# Reading a minibinder's interface with DNA-deoxyinosine glycosylase

A methionine on a target helix sits between the two helices of a 63-residue minibinder, touched by side chains from both. It belongs to a bacterial DNA-deoxyinosine glycosylase, a DNA repair enzyme.

Target sequence: MKTTTDHRTLATRRDEAFAPVFDAGARALILGSMPGRASLDARQYYAHPRNAFWPIMASICGFPPELGYSDRCDALRACGVALWDVLKSCVRPGSLDSNIDHRSAEVNDFGSLFDALTELRLIVFNGAMAEQLFRRYVVPLHAERLQTIDMQRLPSTSPAMASLNLEQKRVQWMAALGPLCSRTGSSGDRP

Starting binder: MDERLFFTEEQFERFEQFLKDFRAENGSSFTADEEAEFREWEEELAEMRRDNRELYGLDDDDQ

Predicted starting complex, target first:
């Protein structure tokens, strides 16, 4: 990362490690609550090998599930899907700000992301916790902007959520996201 | 690239308090799926907090 910047700090840029995955034209935003242990260790969203997220998105966006992580993120962007989490993590113990408002400091800065995502139509929550955190701590800060954006909870892709199997989860995820993703056209209808 | 540090002890305390307060306010209306998800969160936070303590060598009870 550092080329010639003054760089002797131990600080790491948290948002670079778990920055949102997006292009400006994204029509859907998927939010988890926070990265789990496997995802933090790998520095990759939904890295637990039994998490259903990537198999489901491969089906929706039409990419091979064995793609490398960077290529999977590229496929999400091409599909019109952005990805983030609600909670913000602190990347350095010595940088804790004593002035941080407990509730607002624990969520990501969605104002900047919403400014970038001018085509956003749908926010999808991966599970109940993401939705509850977002509605409690993010929605009040952005109420006017969010009035024109649909919000929907989907079944958690976590392997711990065993009440639905993979196919049942895929059906619900496809119903929500499929209409907004870019893979539905035939080549005969497109330029 | 700094790797191991996700949350401070103060942040873990706040997140655990969030879950405790939210369960107290809403837990009687949780569906079975919501109950399972929130329990998974409680376990995940406890595991991450334990790992954080090992990383920093926080093995004393400075109460």
């Amino acid at each position: 990362m550092k080329t010639t910047t003054d760089h002797r700090t131990l600080a790491t840029r948290r948002d670079e490690a778990f920055a949102p995955v997006f292009d400006a034209g994204a029509r859907a935003l998927i939010l988890g609550s926070m990265p789990g242990r496997a995802s933090l260790d790998a520095r990759q969203y939904y890295a637990h090998p039994r998490n259903a997220f990537w198999p489901i998105m491969a089906s929706i966006c039409g990419f091979p599930p064995e793609l490398g992580y960077s290529d999977r993120c590229d496929a999400l962007r091409a599909c019109g899907v952005a990805l983030w989490d609600v909670l913000k993590s602190c990347v350095r113990p010595g940088s804790l700000d004593s002035n941080i408002d407990h509730r607002s400091a624990e969520v990501n800065d969605f104002g900047s992301l919403f400014d970038a995502l001018t085509e956003l139509r749908l926010i999808v929550f991966n599970g109940a916790m993401a939705e509850q955190l977002f509605r409690r701590y993010v929605v009040p800060l952005h109420a006017e902007r969010l009035q024109t954006i649909d919000m929907q909870r989907l079944p958690s892709t976590s392997p711990a959520m065993a009440s639905l199997n993979l196919e049942q989860k895929r059906v619900q995820w496809m119903a929500a996201l499929g209409p907004l993703c870019s893979r539905t056209g035939s080549s005969g209808d497109r330029p | 690239m700094d790797e191991r540090l996700f949350f401070t002890e103060e942040q873990f305390e706040r997140f655990e308090q969030f879950l405790k307060d939210f369960r107290a306010e809403n837990g009687s209306s949780f569906t079975a799926d919501e109950e399972a998800e929130f329990r998974e969160w409680e376990e995940e936070l406890a595991e991450m907090r334990r790992d954080n303590r090992e990383l920093y060598g926080l093995d004393d009870d400075d109460q």

That methionine is target M129. Target residues are always labelled as such, and all others belong to the binder. Every structure and effect here comes from computational prediction, with nothing measured in a laboratory. Each mutant is made from and compared with the reference, the best design so far.

## The central methionine and the binder's N-terminus

F38, on helix 2, rests against target M129. What does the replacement F38->E do?

It is predicted to weaken binding. Glutamate still reaches the methionine, but a charged carboxylate is probably a poorer partner than an aromatic ring for that nonpolar side chain.

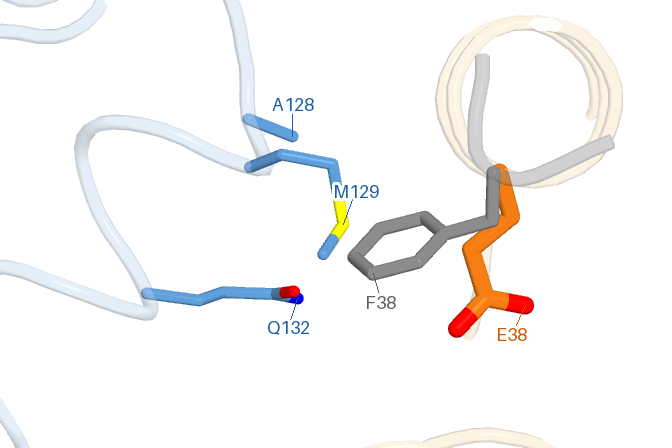
F38->E beside target A128, M129 and Q132, with the old side chain gray, the new one orange and target residues blue. In every panel, a dashed line is a polar contact in that particular model; a bond that most other predictions lack is treated as absent in the text.

L5, early in helix 1, touches target R92 and P93. How does L5->I fare?

The mutant outperforms in silico and becomes the reference. I5 lies against different neighbors, target F18, L40 and R43. Isoleucine branches closer to the backbone, a shape that may suit this largely hydrophobic patch.

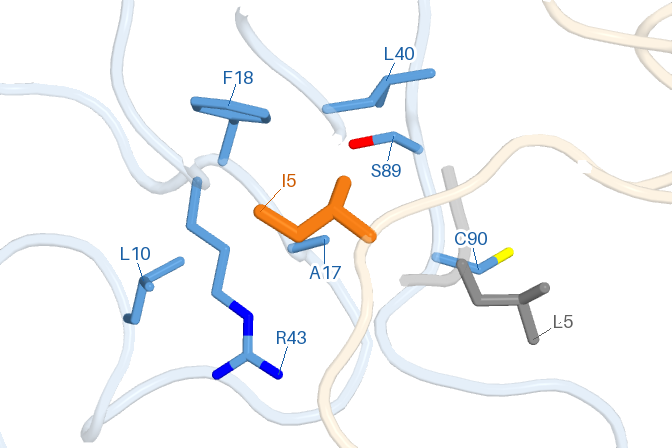
L5->I near target F18, L40 and R43, with the old binder laid onto the new pose.

## The loop around target S163

D33, on helix 2, contacts target M161 and hydrogen-bonds to target S163. What follows from D33->S?

Predicted binding is weaker. Serine only grazes target M161 and the hydrogen bond disappears, perhaps because the shorter side chain cannot span the gap.

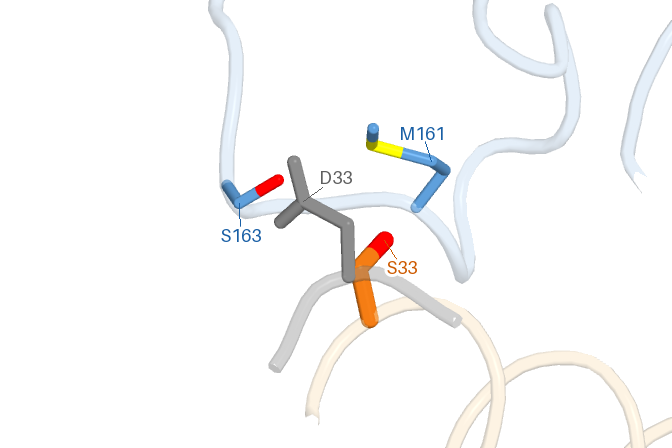
D33->S beside target M161 and S163.

F18, on helix 1, lies along target Q132, L133, R136 and Y137. What if F18->M is paired with D33->L, at the contact with target M161 and S163?

The pair gives a predicted loss. M18 meets target E106, L133 and Y137, while L33 just brushes target S163. Losing either the broad ring or the hydrogen bond could be responsible.

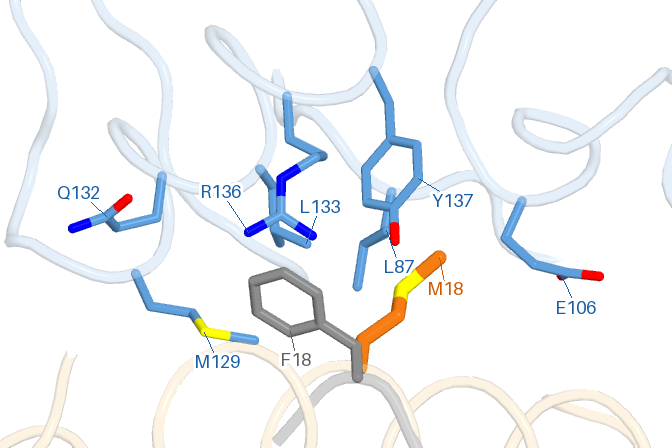
F18->M among target E106, Q132, L133, R136 and Y137.

D33->E keeps the charge beside target M161 and S163 and adds a carbon. How does it compare?

This mutant is predicted to bind more weakly. E33 scarcely reaches target M161 and lacks the hydrogen bond, and the pose shifts, parting R14 from target E106. Together, the variants suggest that this loop favors aspartate's particular combination of length and chemistry.

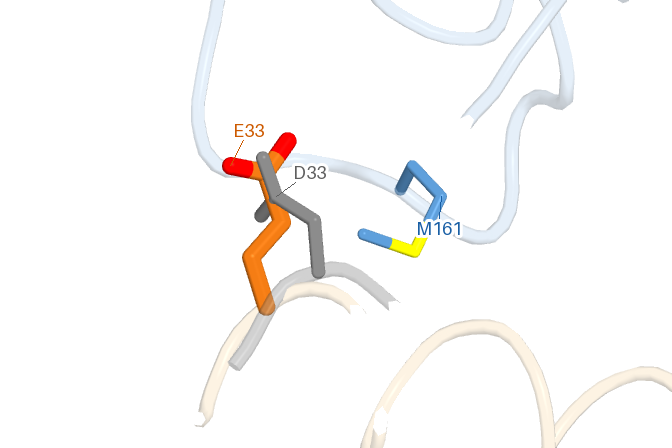
D33->E near target M161, with the old binder laid onto the new pose.

## Around target C90, M34 and L87

F6 forms a backbone hydrogen bond with target C90 and leans on target V91, R92 and P93. What happens with F6->G?

The replacement is predicted to strengthen binding and is carried forward. The bond to target C90 needs no side chain and survives. R4 gains a backbone hydrogen bond with target R92, although E25 loses its salt bridge to target R136. Glycine's small size and flexibility may let the backbones pair more closely.

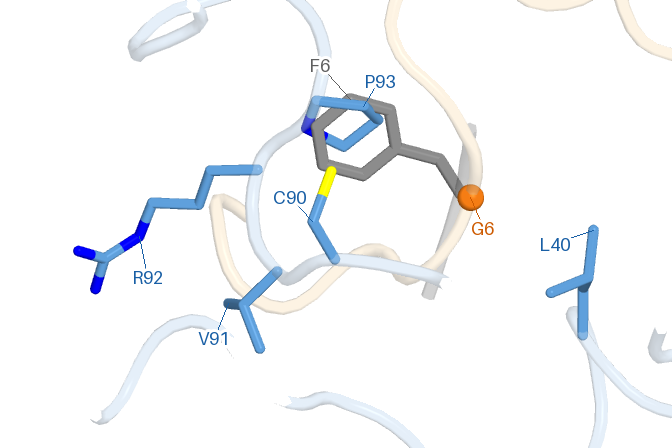
F6->G beside target C90, V91, R92 and P93.

M48, on helix 2, touches target M34 and R37. What is the effect of M48->E?

The result is a large predicted loss. The binder shifts, E48 makes only glancing contact with target R14 and L40, and R4 loses its backbone bond. Despite the nearby arginine, this spot appears to prefer a nonpolar partner for target M34.

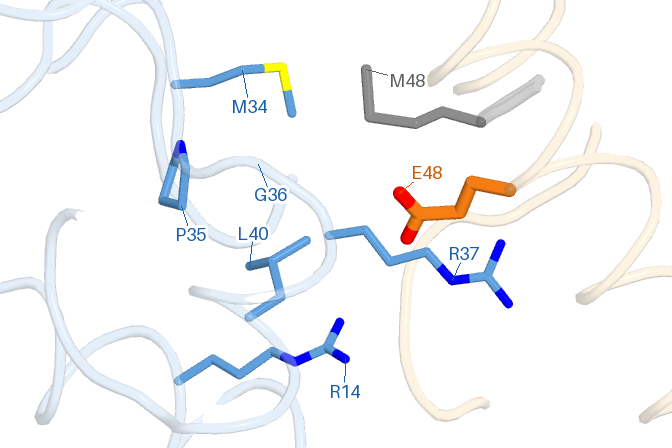
M48->E with target R14, M34, R37 and L40.

E3 has a backbone hydrogen bond to target R43, and F15 sits against target L87. How do E3->Q and F15->W fare together?

The mutant underperforms in silico. Both positions keep their partners, with Q3 adding target V91 and R92 and W15 adding target A105 and E106. Elsewhere, W41 loses a hydrogen bond to target S33 and E10 leaves target H102. Those losses may outweigh the additions, but neither replacement can be singled out.

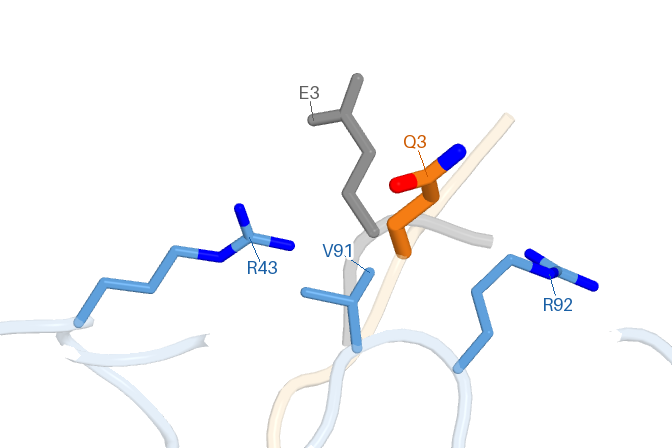
E3->Q near target R43, V91 and R92.

## Target H102 to S104 and the hydrophobic center

T8 touches target P93, while W41 hydrogen-bonds to target S33 and nestles among target M34, L87, M129 and L133. What comes of T8->Y with W41->F?

Predicted binding is stronger, and both replacements enter the reference. In a shifted pose, Y8 meets target H102 and S104, while F41 keeps the hydrophobic partners without the hydrogen bond. F7, F12 and R14 gain contacts as E3 and R4 lose their backbone bonds. The benefit may come from this reseating of helix 1, though the pair alone cannot show which replacement drives it.

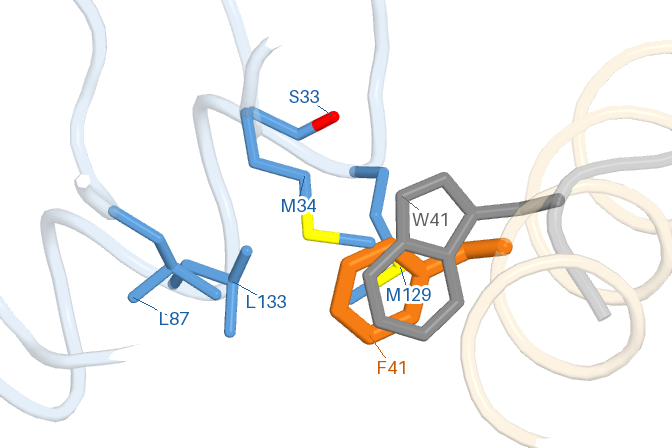
W41->F among target S33, M34, L87, M129 and L133.

Y8 now rests on target H102 and S104. What does the reversal Y8->T do while F41 stays?

It is predicted to weaken binding. T8 returns to target P93, and F7, F12 and R14 lose their new contacts. This isolates a contribution from tyrosine, whose long aromatic side chain probably holds helix 1 in its new seat.

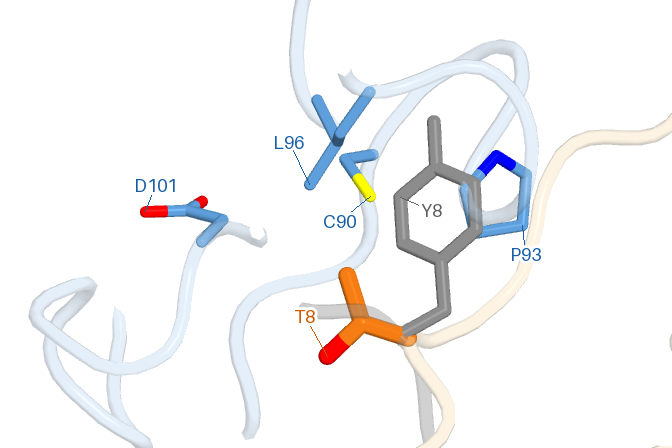
Y8->T near target C90, P93, L96 and D101, with the old binder laid onto the new pose.

In the current reference, M48 touches target M34, R103 and S104. How does M48->E behave in this setting?

Predicted binding is again far weaker. E48 forms salt bridges with target R13 and R14, but in a shifted pose that takes Y8 off target H102 and S104. New charge pairs apparently cannot make up for the packing they displace.

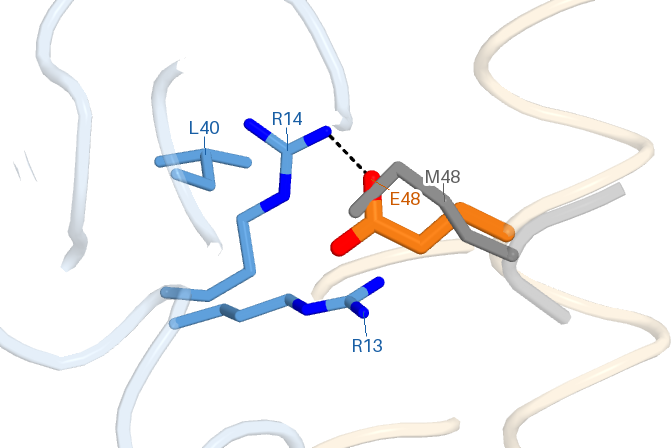
M48->E near target R13, R14 and L40, with the old binder laid onto the new pose.

## Along the face of helix 2

F38 covers target A128, M129 and Q132, and E47 forms a salt bridge with target R37. What results from F38->Q with E47->D?

The mutant underperforms by a wide margin in silico and adopts a different pose. Q38 hardly reaches target M129, and D47 has no lasting partner. As with F38->E, a polar group may suit the methionine poorly, but the broken salt bridge could also matter.

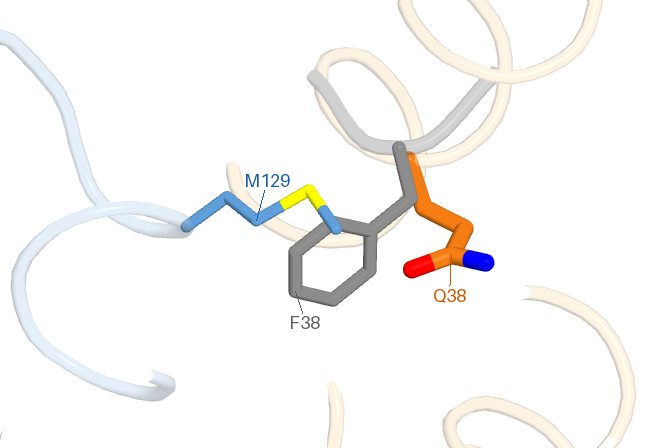
F38->Q beside target M129, with the old binder laid onto the new pose.

E9 has no persistent target contact, while Y56 touches target H102. What about E9->D with Y56->A?

This pair brings a large predicted loss. Neither new residue holds onto the target, and the pose shifts, pulling Y8 and F12 from target S104. The local contacts do not readily explain so large an effect.

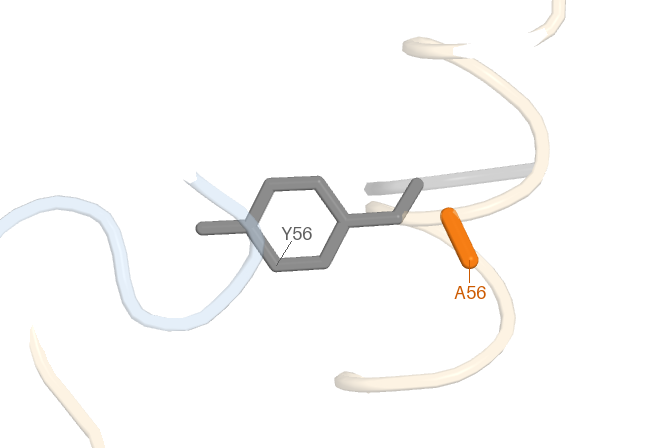
Y56->A, with the old binder laid onto the new pose and no target residue near enough to draw.

F41 sits among target M34, L87, M129 and L133, and E47 pairs with target R37. How does F41->W with E47->N compare?

The mutant is predicted to bind much more weakly. W41 retains only target M34 and M129, N47 skims target R37, and Y8 loses its partners as the binder shifts. The larger ring may fit this arrangement poorly, or the missing charge may be costly; the two effects are not separated.

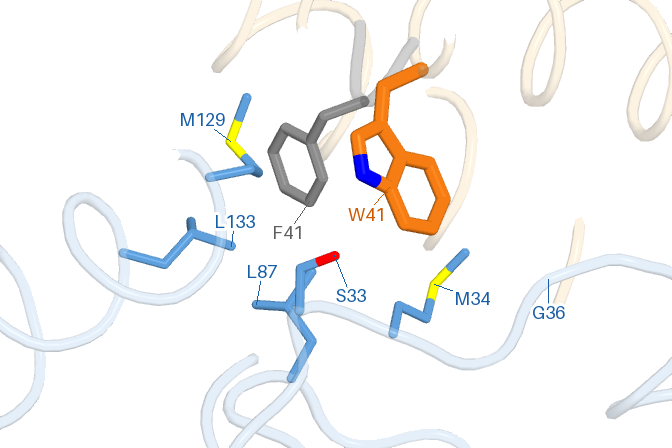
F41->W among target S33, M34, L87, M129 and L133.

What does Y56->A do alone, removing the ring that touches target H102?

Predicted binding is essentially unchanged, and the reference stays. A56 makes no stable contact, but I5 now reaches target H102, possibly compensating. The earlier loss with E9->D therefore seems to stem from that replacement or from the combination.

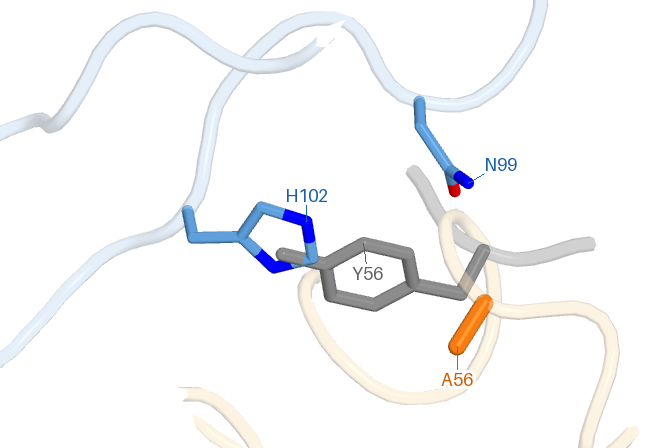
Y56->A near target N99 and H102.

E37 lies against target G127 and A128 and hydrogen-bonds to the latter's backbone, while Y56 contacts target H102. What follows from E37->V with Y56->F?

Predicted binding is far weaker, and the binder cannot be placed reliably enough to read new contacts. Since position 56 tolerates alanine, E37->V is the likelier cause, though it is not tested alone. Valine's side chain cannot accept a hydrogen bond from the target backbone.

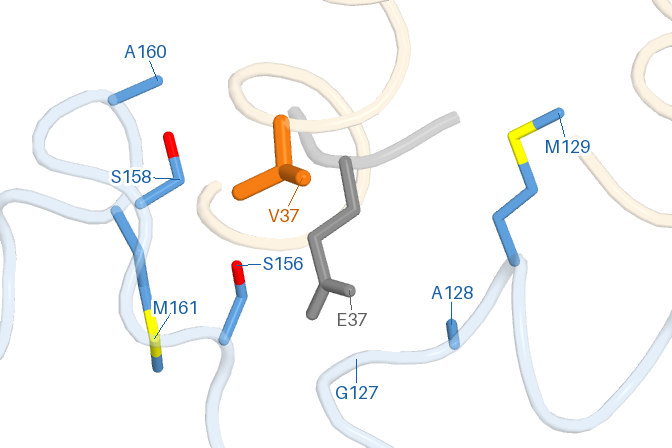
E37->V with target G127, A128, M129 and S158.

## What this target wants from a binder

The best design carries L5->I, F6->G, T8->Y and W41->F, and is predicted to bind much more tightly than the starting binder.

Final binder: MDERIGFYEEQFERFEQFLKDFRAENGSSFTADEEAEFREFEEELAEMRRDNRELYGLDDDDQ

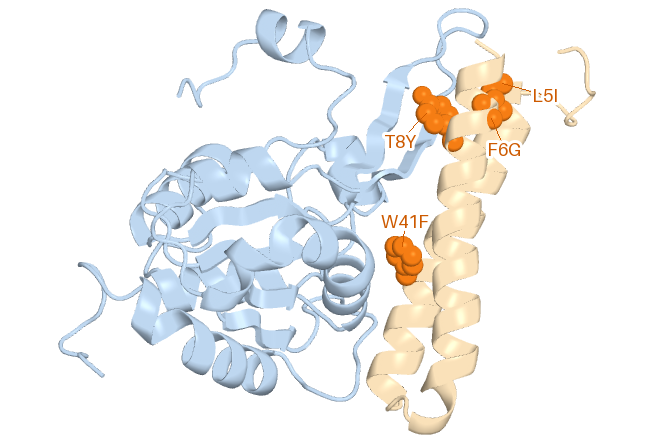
The final complex, with the target pale blue, the binder pale orange and side chains that differ from the start as orange spheres.

The predictions favor a hydrophobic center, with F15, F18, F38 and F41 covering the surface around target L87, M129 and L133, and M48 against target M34. On helix 1, they favor tyrosine over threonine at position 8, facing target H102 and S104. Isoleucine at 5 and glycine at 6 each bring a predicted gain in an earlier pose, although neither keeps a steady contact in the final one.

Around that center, the favored design places acidic side chains precisely: D33 at target S163, E37 at the backbone of target A128, and E47 at target R37. Of these, only D33 is tested alone. The ring at position 56 appears dispensable.

The predictions argue against glutamate at 38 or 48, against changing the reach of D33, and against accepting extra contacts or salt bridges at the expense of those elsewhere in the interface.